Client: The target is chorismate mutase from Pseudomonadota: MKIDCNVPKTARLACALLLAAACALPAHAEEGALAPLIRHLADRLVTADQVALSKWDSGQPVYDAAREAQVIANVSGEAPAYGLAPVDVGSVFADQIEANKEVQYALLNDWRRAGAAPQAQRQSLRDVIRPRLDGLQKSILQALRDAAPARGRADCPVQVAKEVERVTREQSLDTLHRIALDRATARLCVAH

The starting minibinder is: MTVREFFEKVLELAQRNPGYKYEIYEDAMRLSDKAIYELPFDKPDEALDKILESLTEKYDRLR

Predicted complex (target, then binder):
């Protein structure tokens, strides 16, 4: 008689409580390997607001072909150190750049129509924003490495959509940033 | 439409054509790149309306 239930009613209740606790813990885990990655991507994306404010103040264009190419070259060159393919990392970061530009252009267009940008405190592009982007580059590369098994799973697109929705709520992203986060995550899933 | 509205509509198109999601995003930026970068920020952009119509025609036909 290995696991049969000739137990008293009180022992059955204790057994049921243990089973319920065990089942509840695994079913409520929200810590997929994609969550840290998508959180870092959202953190990178929201820098667009301060970049747009800087561009509003300076009159400099959003598009900077030389800088965009340099970002891609730098991150692709770092990819092998993380065990990542340079082309794959280049594609993911191209999506980051494009998503960030979407937010900047939309905000600048909105502010031109309104006749003013927000009165928000400006952060220095050189001294604050670009160092933050450099730190996020490392964090994203580490998260891409850690997420490699999840990126290759058949359900990766479903998990990306789920985590984008969670991060949107967690960070209170508005419609524009939510739209851009979908652009930013477009190539997270690796096809065979 | 405004730039914000354009990207919202591109997302809607991508969501109803999930097998072409990246292609839609790439085409949208490529076709609108000149209009977005060259036009004054303070004008409605009739070119964006026509670009969206073109994208919609291309991808909804493939459904």
């Amino acid at each position: 008689m290995k696991i049969d239930c000739n137990v008293p009613k009180t022992a059955r209740l204790a057994c049921a409580l243990l089973l319920a606790a065990a089942c509840a813990l695994p079913a409520h885990a929200e810590e997929g390997a994609l969550a840290p990655l998508i959180r870092h991507l959202a953190d990178r994306l929201v820098t667009a607001d301060q970049v747009a404010l800087s561009k509003w103040d300076s009159g400099q264009p959003v598009y900077d072909a030389a800088r965009e190419a340099q970002v891609i070259a730098n991150v692709s060159g770092e990819a092998p150190a993380y065990g990542l393919a340079p082309v794959d990392v280049g594609s993911v970061f191209a999506d980051q750049i494009e998503a960030n530009k979407e937010v900047q252009y939309a905000l600048l267009n909105d502010w031109r129509r309104a006749g003013a940008a927000p009165q928000a405190q400006r952060q220095s592009l050189r001294d604050v924003i670009r160092p933050r982007l450099d730190g996020l580059q490392k964090s994203i590369l580490q998260a891409l490495r850690d997420a490699a098994p999840a990126r290759g799973r058949a359900d990766c697109p479903v998990q990306v959509a789920k985590e984008v929705e969670r991060v949107t709520r967690e960070q209170s992203l508005d419609t524009l940033h939510r739209i851009a986060l979908d652009r930013a995550t477009a190539r997270l899933c690796v096809a065979h | 439409m405004t730039v914000r509205e354009f990207f919202e509509k591109v997302l809607e198109l991508a969501q109803r054509n999930p097998g072409y999601k990246y292609e839609i995003y790439e085409d949208a930026m490529r076709l609108s790149d000149k209009a977005i970068y060259e036009l004054p920020f303070d004008k409605p952009d009739e070119a964006l309306d026509k670009i969206l119509e073109s994208l919609t025609e291309k991808y909804d036909r493939l459904r």

How does it sit?

Consultant: Every structure and outcome here comes from a prediction model rather than measurement, so real binding may differ. The binder's three helices meet a mostly helical surface. In helix 1, V3 lies against the target's Y105, A106 and N109, while R4 forms a salt bridge with target D110. Helix 2 reaches from the target's R187 to its Y105, and helix 3 touches its R112.

Client: Binder V3 also hydrogen-bonds through its backbone to target N109, and Y22 in helix 2 rests on target R187 and hydrogen-bonds to it. Is V3Y/Y22E a better binder, worse, or equivalent?

Consultant: Far worse, by prediction. Y3 keeps the valine's contacts, while E22 touches R187 without the hydrogen bond. Crowding at position 3 or losing the ring at 22 could be responsible.

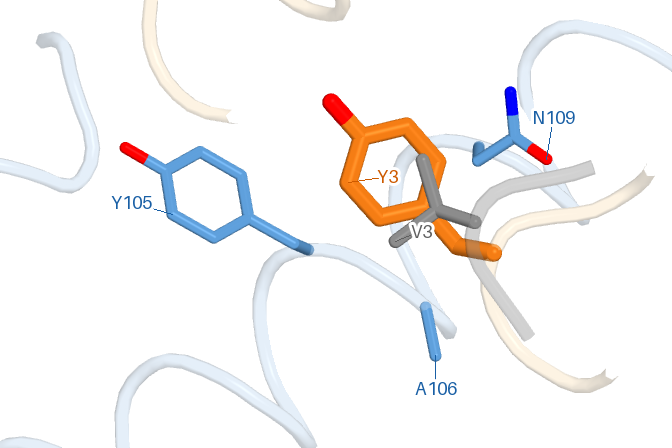
V3Y beside target Y105, A106 and N109, with the old side chain gray, the new one orange and target residues blue. Only one of the repeated predictions is pictured each time, with dashes for its possible hydrogen bonds; some don't hold up in repeat predictions, and the text doesn't count them.

Client: In helix 1, L11 touches target I179 and D182. In helix 2, Y37 touches target Y63 and Y105 and hydrogen-bonds to K101. Does L11V/Y37Q reduce binding?

Consultant: No, predicted binding increases, and this mutant becomes the template. V11 keeps only I179 and Q37 only Y105, but binder M29 and D33 now reach Y105 too. Smaller side chains may let the helices settle closer, though neither replacement can be credited separately.

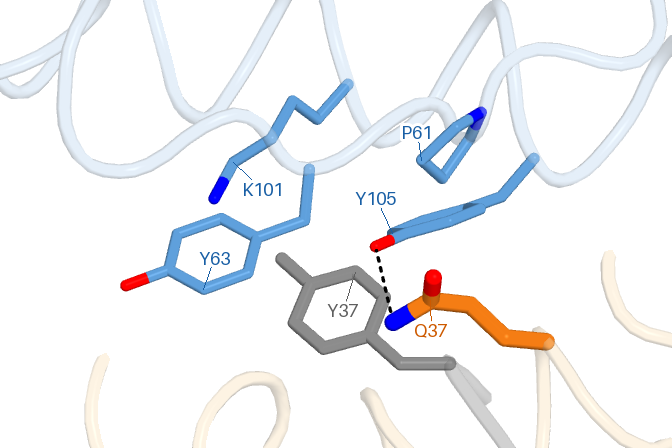
Y37Q with target Y63, K101 and Y105.

Client: Binder Y22 meets target R187, and M29 in helix 2 meets target Y105. How would binding shift with Y22W/M29F?

Consultant: It is expected to weaken sharply. W22 spreads across target D95, R183, A186 and R187 without the hydrogen bond, and F29 moves to target E98 and K101. Binder D33 also leaves Y105, so the added bulk may displace helix 2.

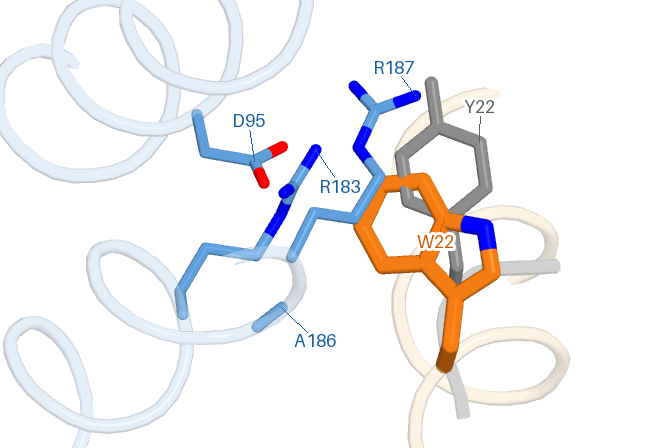
Y22W with target D95, R183, A186 and R187.

Client: F7 in helix 1 lies on target E102, and Y25 in helix 2 on target R183 and A186. How do you rate F7A/Y25L?

Consultant: A much worse binder in the model. A7 still touches E102, and L25 keeps only R183. Losing either ring could loosen the fit.

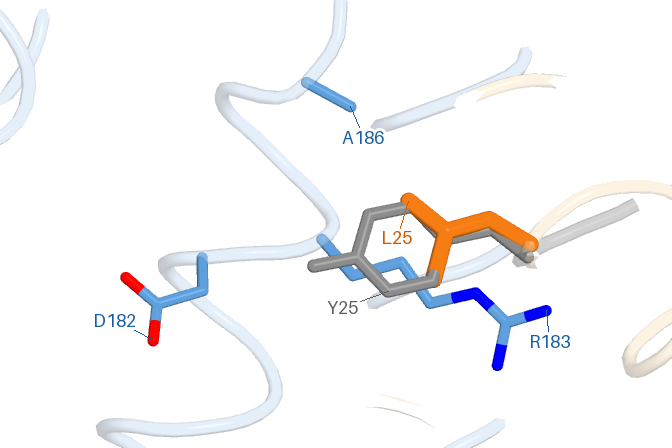
Y25L with target D182, R183 and A186.

Client: Binder V3 and D33, in helix 2, both touch target Y105, D33 with a hydrogen bond. Does V3L/D33Q reduce binding?

Consultant: Yes, predicted binding falls greatly. L3 keeps the same partners, but Q33 loses the hydrogen bond, and binder Y22 loses its bond to target R187. Either the larger residue or the lost charge may matter.

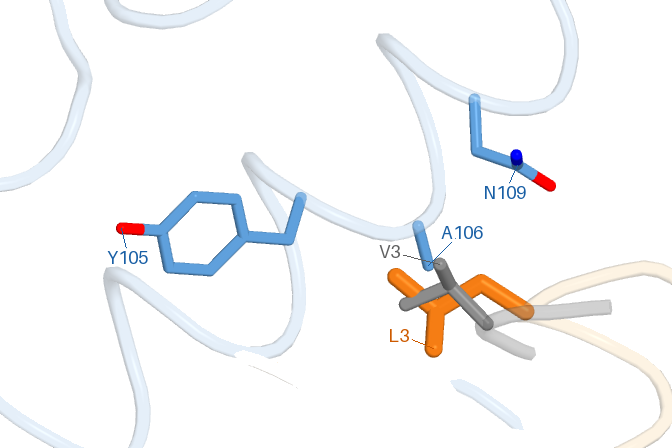
V3L with target Y105, A106 and N109.

Client: Binder Y25 covers target R183 and A186, while A47 in helix 3 has no lasting contact. How would Y25L/A47E shift binding?

Consultant: Probably very little, the model suggests, so the template stays. L25 keeps R183 and E47 stays clear of the target. That points toward F7A as the cause of the earlier drop.

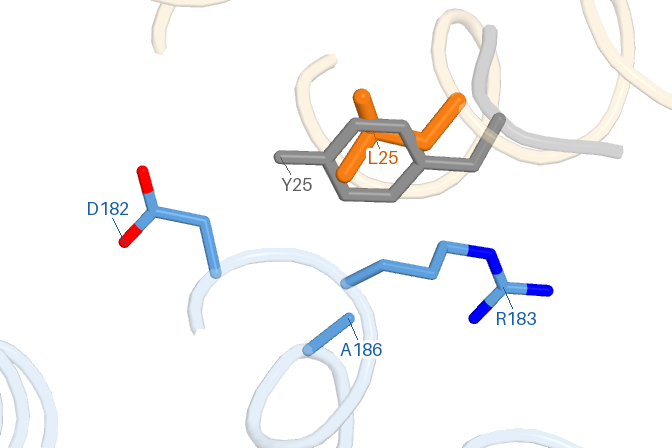
Y25L near target D182, R183 and A186.

Client: Binder V3 sits against target Y105, A106 and N109, and F41 in helix 3 against target R112. Evaluate V3I/F41E.

Consultant: It is predicted to be far worse. I3 retains those contacts, but E41 only grazes R112 despite their opposite charges, and binder D33 loses its hydrogen bond to Y105. The two replacements' effects can't be separated.

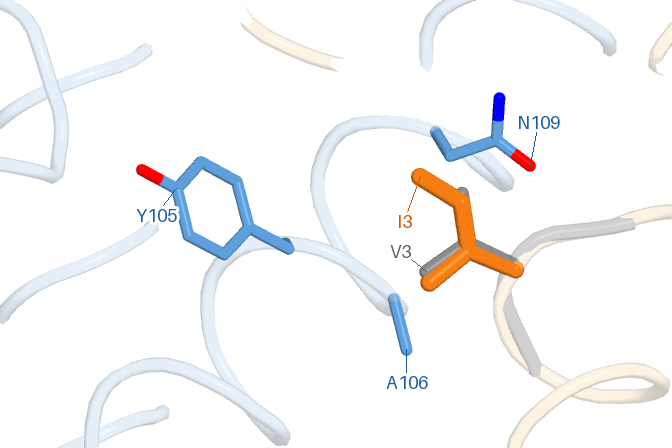
V3I with target Y105, A106 and N109.

Client: Does F41L alone, at that contact with target R112, reduce binding?

Consultant: No, modelled binding holds, and the template is unchanged. L41 merely brushes target R112 and R113, so close packing by this ring seems dispensable.

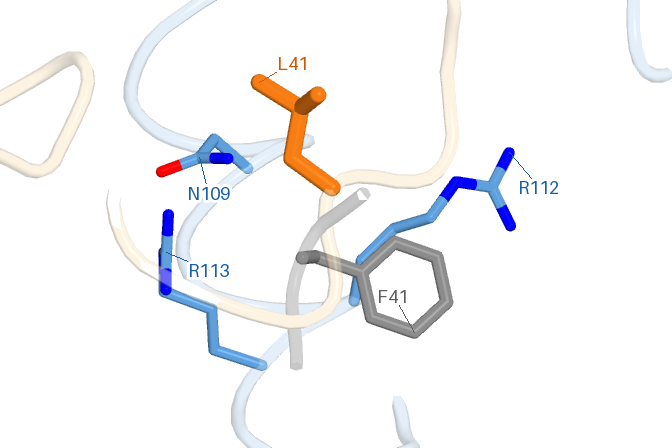
F41L with target N109, R112 and R113.

Client: How would binding shift with only F7A, removing the ring on target E102?

Consultant: It is expected to weaken greatly. A7 still reaches E102, but binder D33 loses its packing against target Y105. The ring probably fills space that keeps the helices seated.

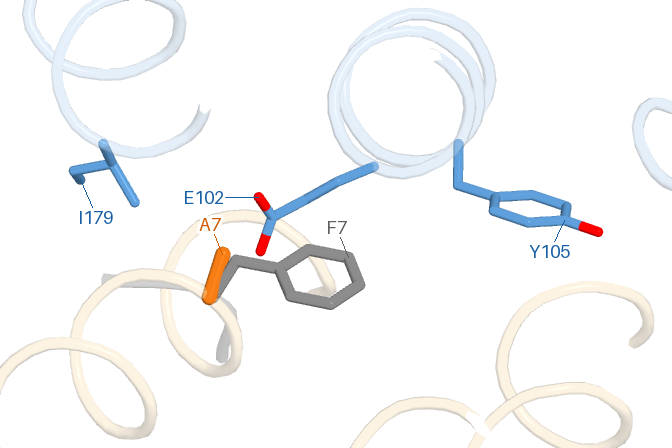
F7A with target E102, Y105 and I179.

Client: Y22N replaces the tyrosine bonded to target R187. Better, worse, or equivalent?

Consultant: Worse, as computed. N22 touches R187 without the hydrogen bond, and a new salt bridge from binder E26 to R187 doesn't compensate. A short amide probably offers arginine less surface than a ring does.

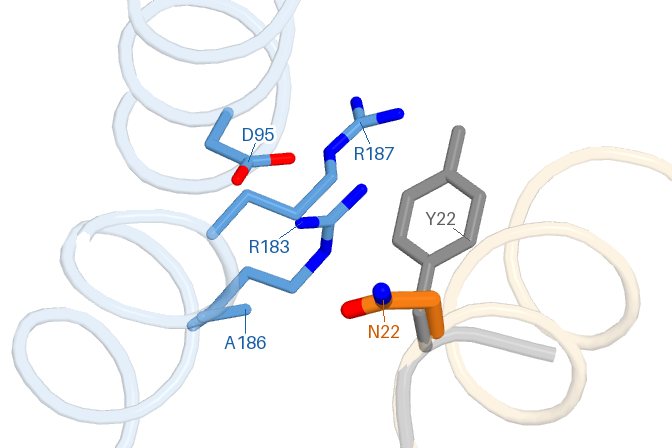
Y22N with target D95, R183, A186 and R187.

Client: Binder D33 touches and hydrogen-bonds to target Y105. Does D33E reduce binding?

Consultant: No, it increases predicted binding and joins the template. E33 keeps both interactions, reaches target Y63 and forms a salt bridge with target K101. The extra methylene likely brings the acid within reach of the lysine, outweighing repulsion from nearby target E68.

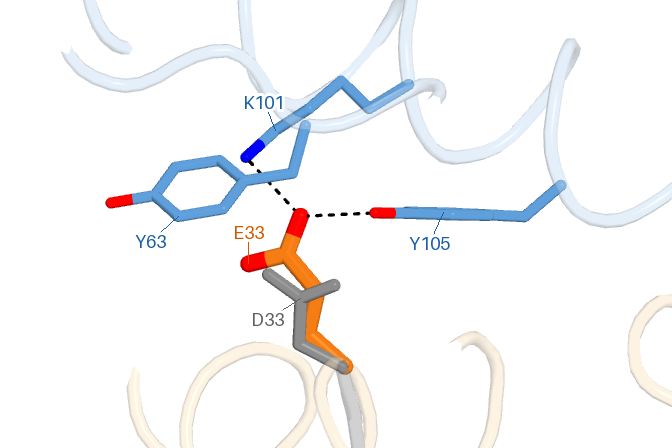
D33E with target Y63, K101 and Y105.

Client: E8 in helix 1 leans on target T175 and I179. How would E8H shift binding?

Consultant: No shift is expected, so E8 stays. H8 keeps only I179, suggesting that the T175 contact contributes little.

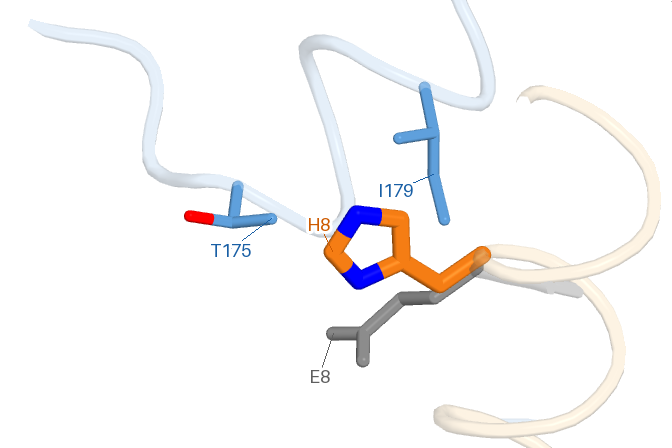
E8H with target T175 and I179.

Client: Evaluate Y25E, at the ring over target R183 and A186.

Consultant: Equivalent in the prediction, and not carried forward. E25 keeps R183 but sits near the like-charged target D182, while binder K21 gains a salt bridge to D182. Those effects may cancel.

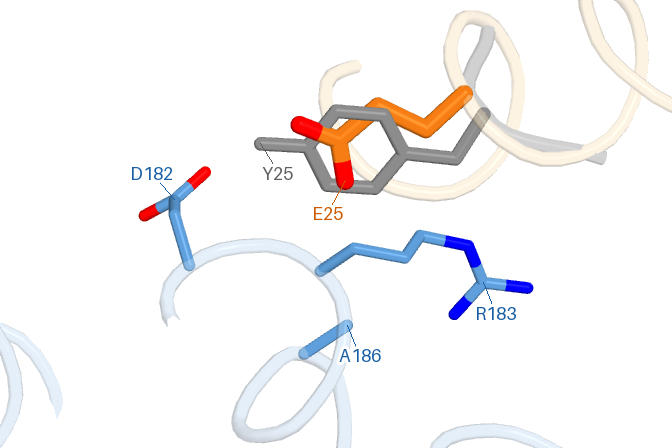
Y25E with target D182, R183 and A186.

Client: Binder V3 contacts target Y105, A106 and N109, and binder Q37 also touches Y105. Does V3L/Q37R reduce binding?

Consultant: Yes, computed binding drops. L3 loses A106 and the backbone bond to N109, and R37 finds no stable partner. Every mutant enlarging position 3 has fared worse, suggesting tight space, but each carries a second replacement.

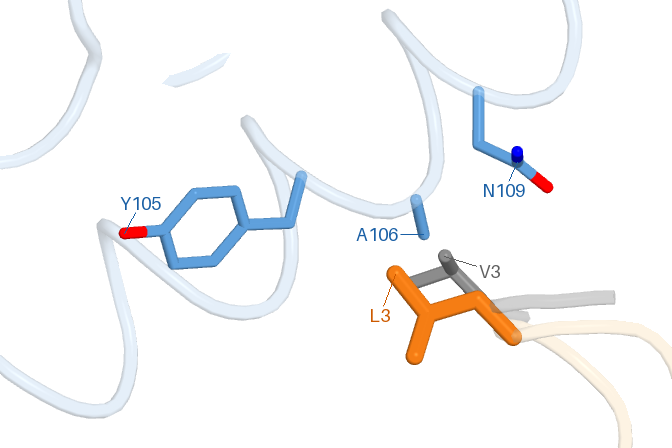
V3L near target Y105, A106 and N109.

Client: How would binding shift with Y22F, which removes the hydroxyl from the ring on target R187?

Consultant: It would probably hold, according to the model, and the template keeps Y22. F22 rests on R187 with no hydrogen bond. Set beside Y22N, this suggests that the ring matters more than the bond.

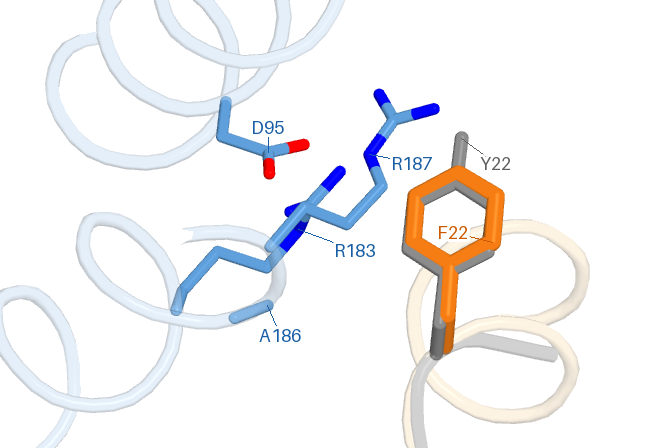
Y22F with target D95, R183, A186 and R187.

Client: Binder F41 still meets target R112. With E33 in the template, is F41L better, worse, or equivalent?

Consultant: Again predicted equivalent, so F41 remains. L41 now lies against R112, and leucine seems an adequate hydrophobic substitute.

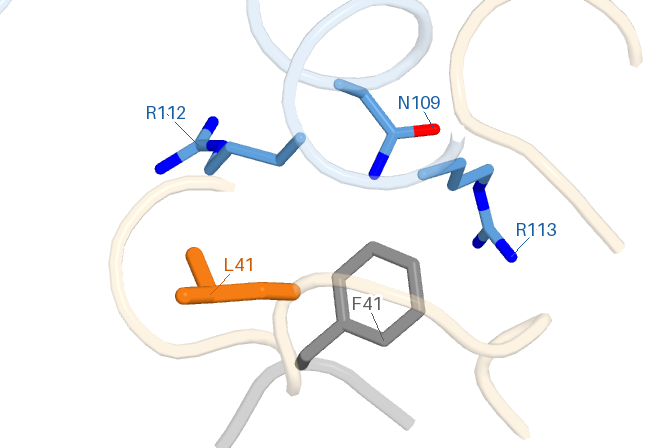
F41L near target N109, R112 and R113.

Client: P44 in helix 3 makes no consistent contact with the target. Does P44L reduce binding?

Consultant: No, modelled binding increases, and this becomes the template. L44 only skims target N109, and binder Q37 moves from target Y105 to Y63. The contacts don't explain the gain, though removing proline may change how helix 3 sits.

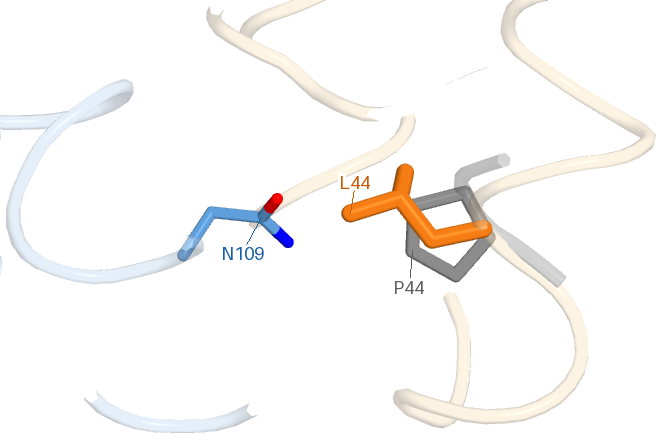
P44L with target N109.

Client: T2, in the loop before helix 1, touches target R113. How would T2N shift binding?

Consultant: No real change is predicted, so T2 stays. N2 keeps R113, while binder V3 loses its backbone bond to target N109, which suggests that bond isn't essential.

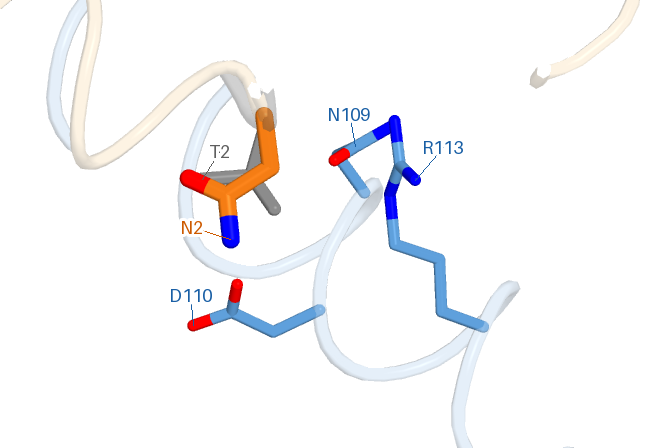
T2N with target N109, D110 and R113.

Client: Which design ranks best overall?

Consultant: The one carrying L11V/D33E/Y37Q/P44L, predicted to bind far better than the start, with a confidently modelled interface: MTVREFFEKVVELAQRNPGYKYEIYEDAMRLSEKAIQELPFDKLDEALDKILESLTEKYDRLR

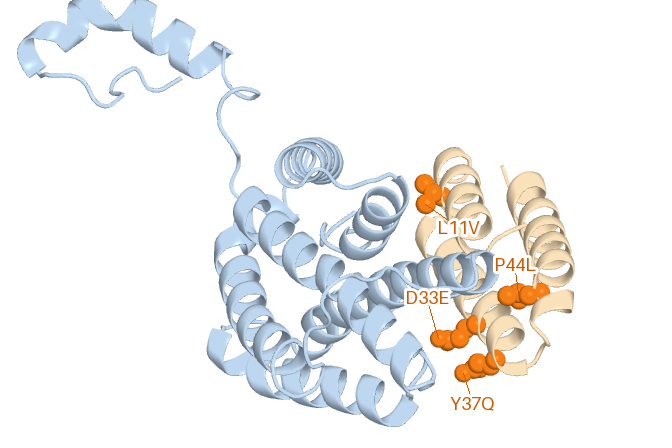
The final complex, with the target pale blue, the binder pale orange and the side chains that differ from the start as orange spheres.

Client: What does this target want from a binder?

Consultant: The predictions favor surrounding target Y105 with binder V3, M29, E33 and I36, with the acid at 33 long enough to reach target K101. They favor phenylalanine at 7, and tyrosine or phenylalanine at 22 against target R187. Leucine is preferred to proline at 44, and V11 with Q37 is favored as a pair. Binder R4 and D45 form salt bridges with target D110 and R113, though their value is untested.

Positions 2, 8 and 25 tolerate some change, and 41 accepts leucine. The predictions argue against removing the rings at 7 or 22. Less certainly, because the evidence comes from paired replacements, they disfavor extra bulk at 3, 22 or 29 and an acid at 41.